Client: The target is a lipocalin/cytosolic fatty-acid binding domain-containing protein from Cytophagales.

Target sequence: MIYLTKEEKAKFEVVSHVDLNKYLGKWYEIAHLPFKFEDGCSNITATYTLNNNGSISVLNERMKDGKTKQATGKAKVVDKNSGAKLKVTFFWPFYGDYWIIKLDENYSYSVVGTPNRKFLWILSRTKQIDSELNSELIEFAKSKGFNVDNLIKTSHN

Starting minibinder: QSAEELGEILLKMARESPDMSKESVKALEGLLKSLPYKTASQLKKLVKEAQTAAEFNPALSELLPFAAKVLEAAYEEQKAAEEAQ

The predicted pose of the binder on its target:
């Protein structure tokens, strides 16, 4: 269990505004904090689409041992002020937090974390990002209390 | 252990989890109460969905593997009941 000080809890803020239409589409996962089932995986992507009824469909894909695996899920925005706090499920009623804590003004990269700092994703519209941006995003995550020494880079071909 | 007994354990785990909202716990209770009314085919599909979700949803992954075990027990019980008919 990760202990957070009052100051660390107060510093965990999401971005002030997300235009959902610009956020939709495909994201490549550049890095993540360790998750057992992603060990040895490559080509990890998440695709978000808006349904006619206003719900958000989630398609997560990854490759392991030459085989593609995928899961479909649903997301909902739970913070009407920012649009940056979502909950995601792949099996109702179990939800995980999806908090957008840094977002490029052109929607080219996104840093997503959980408020308990257990999970973090660095997402990009491109399969790679340059080393300077990568270092900037890692330093940002560290400043927010994530254990970035455990970050795992993911590959895309 | 029966699906009912495993379901009670899962529900206790969910109530004690800091990662489960009150709304989600109530929804889980409803899901568990619905299992006796599902066919073996429906339960088999739920088992596969829960196992897949556990591999993709890191925030609640501990509870999802156990949820899959509950669903497997319910599936086996319903499968046996249907085969006896």
């Amino acid at each position: 269990m990760i202990y957070l000080t009052k100051e660390e809890k107060a510093k965990f803020e999401v971005v002030s505004h997300v235009d959902l239409n610009k956020y939709l589409g495909k994201w490549y996962e550049i890095a993540h904090l360790p998750f057992k089932f992603e060990d040895g995986c490559s080509n990890i992507t998440a695709t978000y689409t808006l349904n006619n009824n206003g719900s958000i469909s989630v398609l997560n894909e990854r490759m392991k041992d030459g085989k593609t695996k995928q899961a479909t899920g649903k997301a909902k925005v739970v913070d009407k002020n920012s649009g940056a706090k979502l909950k995601v499920t792949f099996f109702w009623p179990f939800y995980g937090d999806y908090w957008i804590i840094k977002l490029d003004e052109n929607y080219s990269y996104s840093v997503v974390g959980t408020p308990n700092r257990k999970f973090l994703w660095i997402l990009s519209r491109t399969k790679q990002i340059d080393s300077e941006l990568n270092s900037e995003l890692i330093e940002f995550a560290k400043s927010k209390g994530f254990n970035v020494d455990n970050l795992i880079k993911t590959s895309h071909n | 252990q029966s699906a009912e007994e495993l379901g009670e354990i899962l529900l206790k785990m969910a109530r004690e989890s800091p990662d489960m909202s009150k709304e989600s716990v109530k929804a889980l209770e409803g899901l568990l109460k619905s299992l006796p009314y599902k066919t073996a085919s429906q339960l088999k599909k739920l088992v596969k969905e829960a196992q897949t979700a556990a591999e993709f949803n890191p925030a609640l992954s501990e509870l999802l593997p156990f949820a899959a075990k509950v669903l497997e027990a319910a599936y086996e019980e319903q499968k046996a009941a249907e085969e006896a008919q």

Consultant: All structures and binding effects here are computed, not observed.

Client: Binder E55 touches target F37 and R62, while P58 meets target F35, F119 and W121, and A59 meets target G96. Explain what E55Y+P58K+A59L does to binding.

Consultant: It greatly impairs predicted binding against the starting design, our reference. No reliable placement emerges, so no single replacement can be blamed.

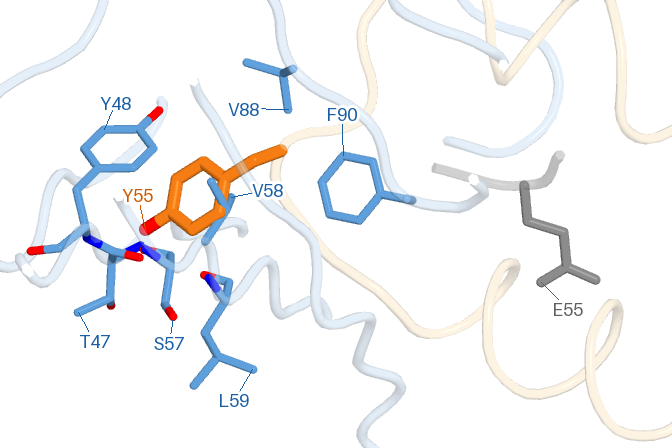
E55Y overlaid on the reference pose near target S57, V58 and L59, with the old side chain gray, the new orange and the target blue. Throughout, dashed lines are the polar contacts of just the one model drawn; the text goes by what most predictions agree on, which may be fewer bonds.

Client: In the binder's loops, D19 grazes target N116, N57 contacts target F90, and L60 lies against target F94 and Y95. Would D19Y+N57I+L60M compromise the hold?

Consultant: Yes, severely, the prediction says. The binding position is uncertain, leaving no contacts to explain why.

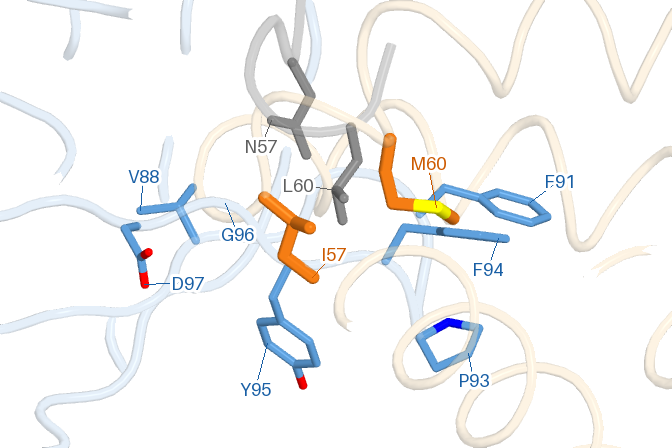
N57I+L60M overlaid on the reference pose near target F94, Y95 and G96.

Client: A27, in binder helix 2, rests on target W92 and P93. A27V: keep or toss?

Consultant: Toss; predicted binding worsens. Valine keeps both partners, but its branch may crowd them. Binder D19 also nears the like-charged target D97.

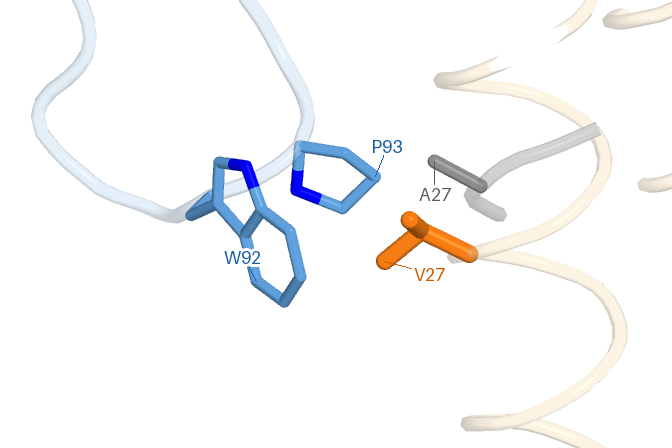
A27V with target W92 and P93.

Client: Binder T52 touches target A71, F56 spans target N60, R62 and K69 through A71, and N57 meets target F90. Comment on whether T52L+F56L+N57W favours binding.

Consultant: It disfavours modelled binding. L52 keeps target A71 and W57 adds target V88, Y98 and W121, but L56 retains only R62 and A71. Losing the broad ring may outweigh the gains.

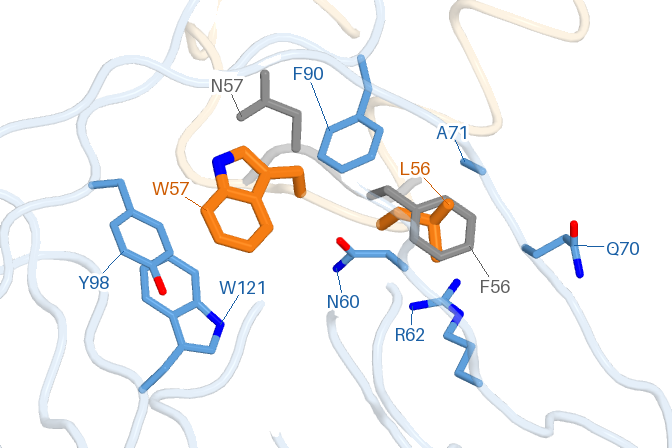
F56L+N57W with target R62, A71, F90, Y98 and W121.

Client: E55, in binder helix 3, touches target F37 and makes a salt bridge and backbone hydrogen bond with target R62. Is E55Q worth synthesizing for tighter binding?

Consultant: Probably not; predicted binding is about unchanged. Glutamine loses only the salt bridge, suggesting the charge is dispensable.

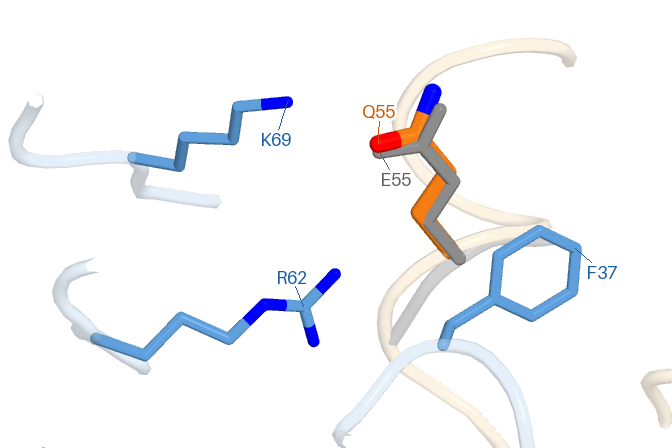
E55Q with target F37, R62 and K69.

Client: Binder F56 covers the target's R62 patch, A59 touches target G96, and A67 meets target F94. What does F56I+A59L+A67F do?

Consultant: It impairs predicted binding. I56 loses target N60 and K69, and L59 only brushes its neighbours. F67 gains target F91, but binder L71 loses it. The missing ring at 56 may contribute again.

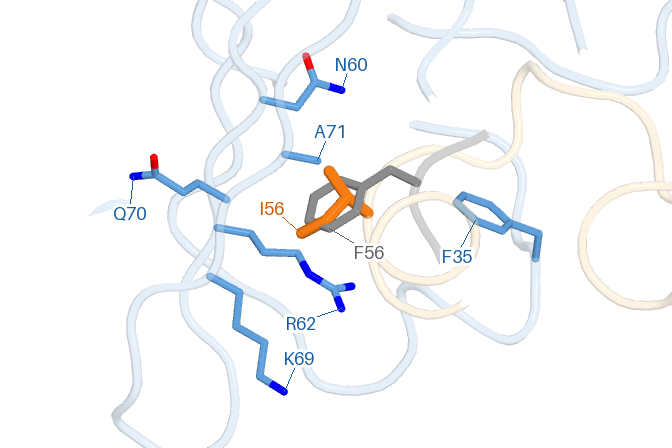
F56I with target N60, R62, K69 and A71.

Client: In binder helix 2, S24 hydrogen-bonds to the target's P93 backbone, A27 rests on W92 and P93, and L31 skims both and F91. Would S24N+A27H+L31E loosen the hold?

Consultant: Yes, greatly, in the model. N24 bonds to the target's Y95 backbone instead, and H27 moves onto Y95. E31 puts a charge beside a nonpolar loop, which may also hurt.

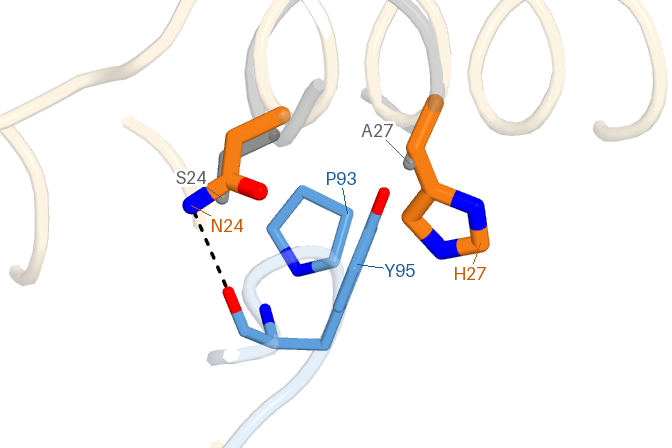
A27H+S24N near target P93 and Y95, with the old binder overlaid on the new pose.

Client: Binder L46 touches target F91, A53 touches F90 and F91, and L60 touches F94 and Y95. Keep or toss L46I+A53I+L60M?

Consultant: Toss; predicted binding falls sharply, with no dependable pose. Reshaping several contacts around this aromatic loop may spoil the fit.

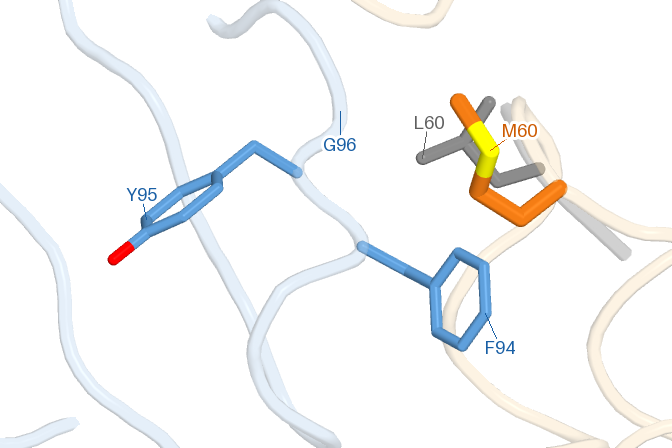
L60M with target F94, Y95 and G96.

Client: Binder loop residue A59 contacts just G96 on the target. Does A59E favour or disfavour binding?

Consultant: It favours predicted binding and becomes the reference. Glutamate keeps target G96, reaches D97, T114 and F119, and hydrogen-bonds to the D97 backbone. These gains apparently outweigh sitting near that residue's negative charge. Binder F56 also takes over target F90 from N57.

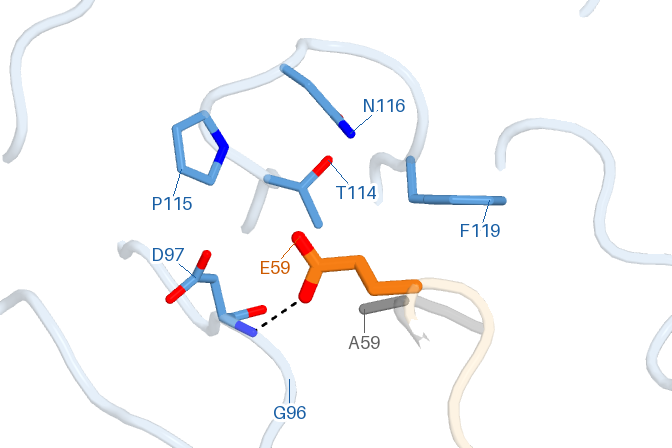
A59E with target G96, D97, T114 and F119.

Client: Binder E55 still contacts target F37 and R62, but its salt bridge is now with target K69. Is E55W worth making?

Consultant: No, its predicted binding is weaker. Tryptophan touches target F37, K64 and K69 and keeps the backbone bond to R62, but loses the salt bridge. Since glutamine was tolerated, bulk seems a likelier problem than lost charge.

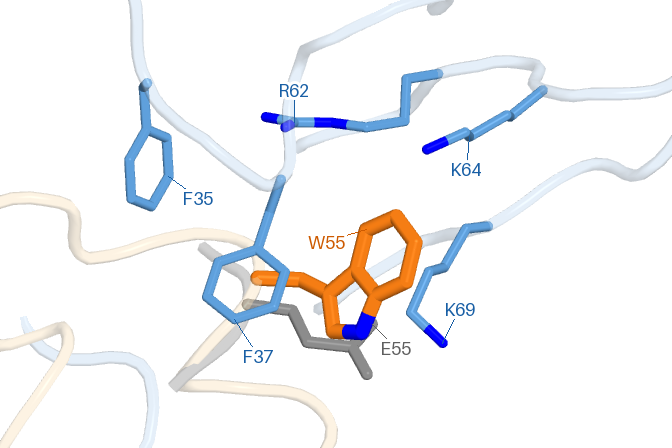
E55W with target F37, R62, K64 and K69.

Client: Binder A27 sits on target W92 and P93, A54 grazes target F35 and F37, and F56 covers the target's R62 patch and F90. Explain the effect of A27L+A54L+F56H.

Consultant: It greatly impairs computed binding. L27 keeps its partners, L54 finds no lasting contact, and H56 retains only target N60 and A71. Binder S24's hydrogen bond and E55's salt bridge vanish, suggesting a wider misfit.

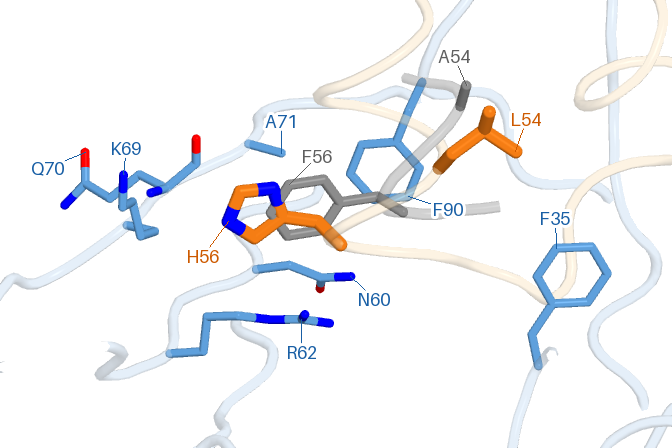
F56H+A54L with target F35, N60, R62 and A71.

Client: Binder F56 contacts target N60, R62, K69 through A71, and F90. Would F56Q alone compromise the hold?

Consultant: Yes, binding is predicted to weaken. Glutamine hydrogen-bonds to target R62 but otherwise keeps only A71, and binder E55 loses its backbone bond. A polar bond apparently cannot replace the ring's broad packing.

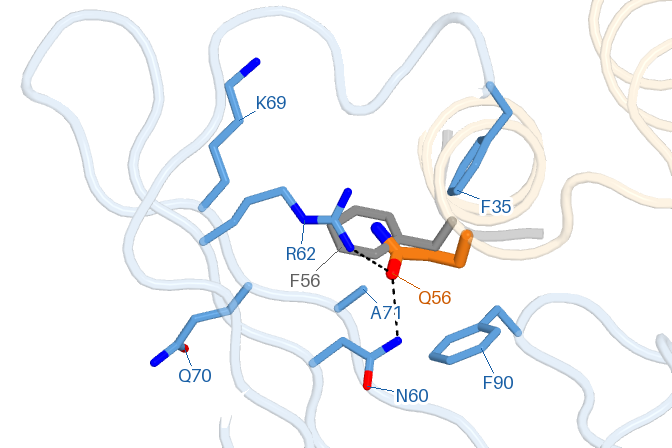
F56Q with target N60, R62, A71 and F90.

Client: L64, in binder helix 4, nestles against target F91 and F94. L64F: keep or toss?

Consultant: Toss; modelled binding is much worse. The partners are the same, so contacts don't explain it, though the ring may be too large.

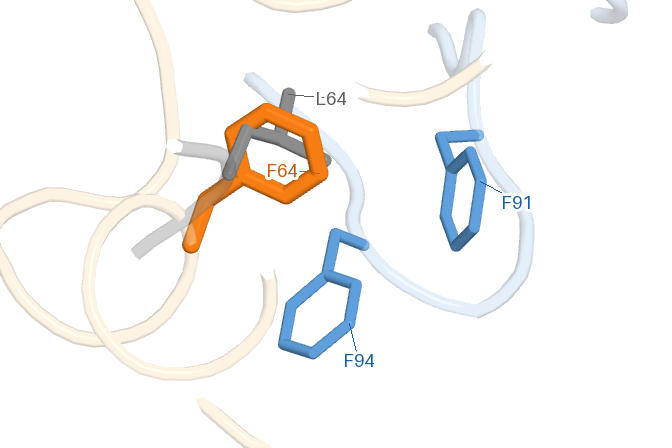
L64F with target F91 and F94.

Client: Binder D19 now grazes target Y95, S24 bonds to the target's P93 backbone, and N57 skims target F35, F90 and nearby residues. Comment on whether D19Y+S24N+N57S favours binding.

Consultant: It favours predicted binding, so this mutant, still carrying A59E, becomes the reference. Y19 hydrogen-bonds to target N116, N24 lies against target P93 and Y95, and S57 only brushes target F35 and F90. The new contacts may help, but none is isolated, and D19Y and S24N each appeared in a much poorer mutant.

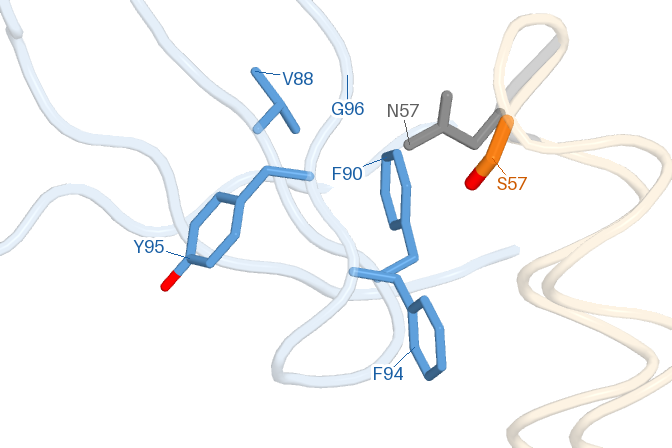
N57S with target V88, F90, F94, Y95 and G96.

Client: Binder loop residue P58 sits against target F35, F119 and W121. Is P58K worth synthesizing?

Consultant: No, it is predicted to bind far worse. Lysine gains a salt bridge with target E38 but loses W121, while binder N24 leaves target Y95 and E59 leaves target G96. Compact, rigid proline likely suits this aromatic pocket and steadies the loop.

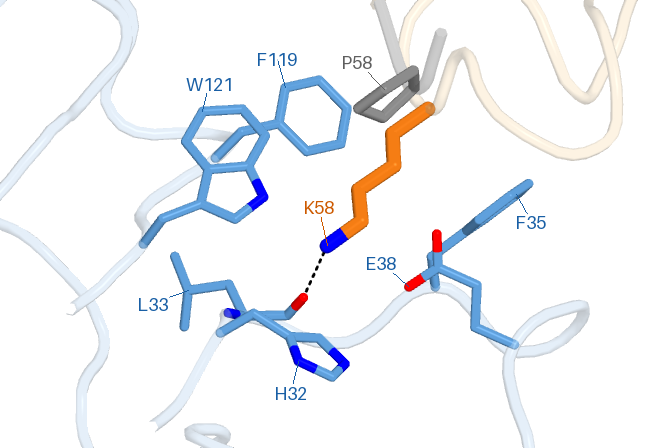
P58K with target F35, E38, F119 and W121.

Client: Binder L31 skims target F91 through P93, F56 covers the target's R62 patch and F90, and S57 brushes target F35 and F90. What does L31I+F56K+S57V do?

Consultant: It greatly impairs predicted binding, and the binder shifts. I31 settles on target W92 and P93, and V57 on F90, but K56 puts a positive charge beside target R62. Repulsion and the lost ring are plausible causes.

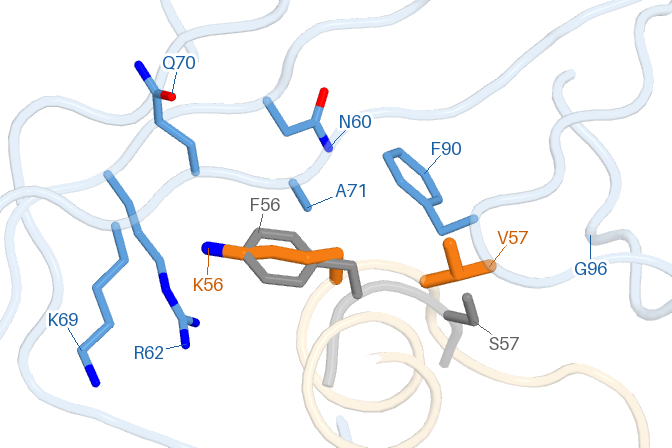
F56K+S57V with target R62, A71 and F90.

Client: Which design is best overall?

Consultant: The one carrying D19Y+S24N+N57S+A59E. It is predicted to bind far better than the start, with a confidently modelled interface.

Final sequence: QSAEELGEILLKMARESPYMSKENVKALEGLLKSLPYKTASQLKKLVKEAQTAAEFSPELSELLPFAAKVLEAAYEEQKAAEEAQ

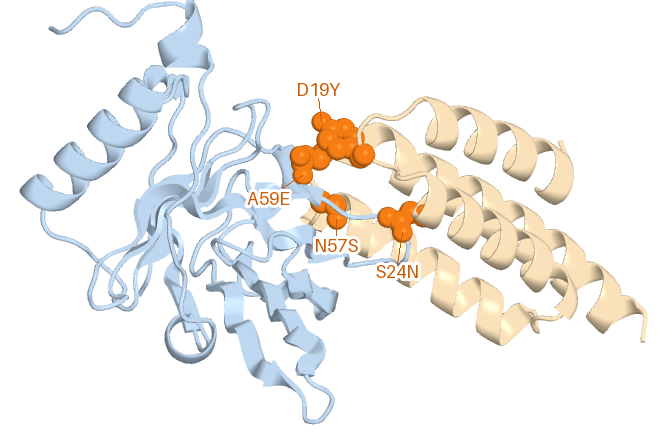
The final complex, with the target pale blue, the binder pale orange and changed side chains as orange spheres.

Client: What does this target want from a binder?

Consultant: The predictions favour nonpolar packing around the target's aromatic loop, F90 through Y95, supplied by binder M20, A27, L28, L46, A50, A53, L60, L63, L64, A67 and L71. They favour phenylalanine at binder 56 across the target's R62 patch, proline at 58 in the aromatic pocket, and glutamate at 59 reaching the target's D97 backbone. Position 55 accepts glutamate or glutamine, while Y19, N24 and S57 are supported only as a set. The predictions disfavour extra bulk at 27, 55 and 64, lysine at 58, and giving up the phenyl ring at 56.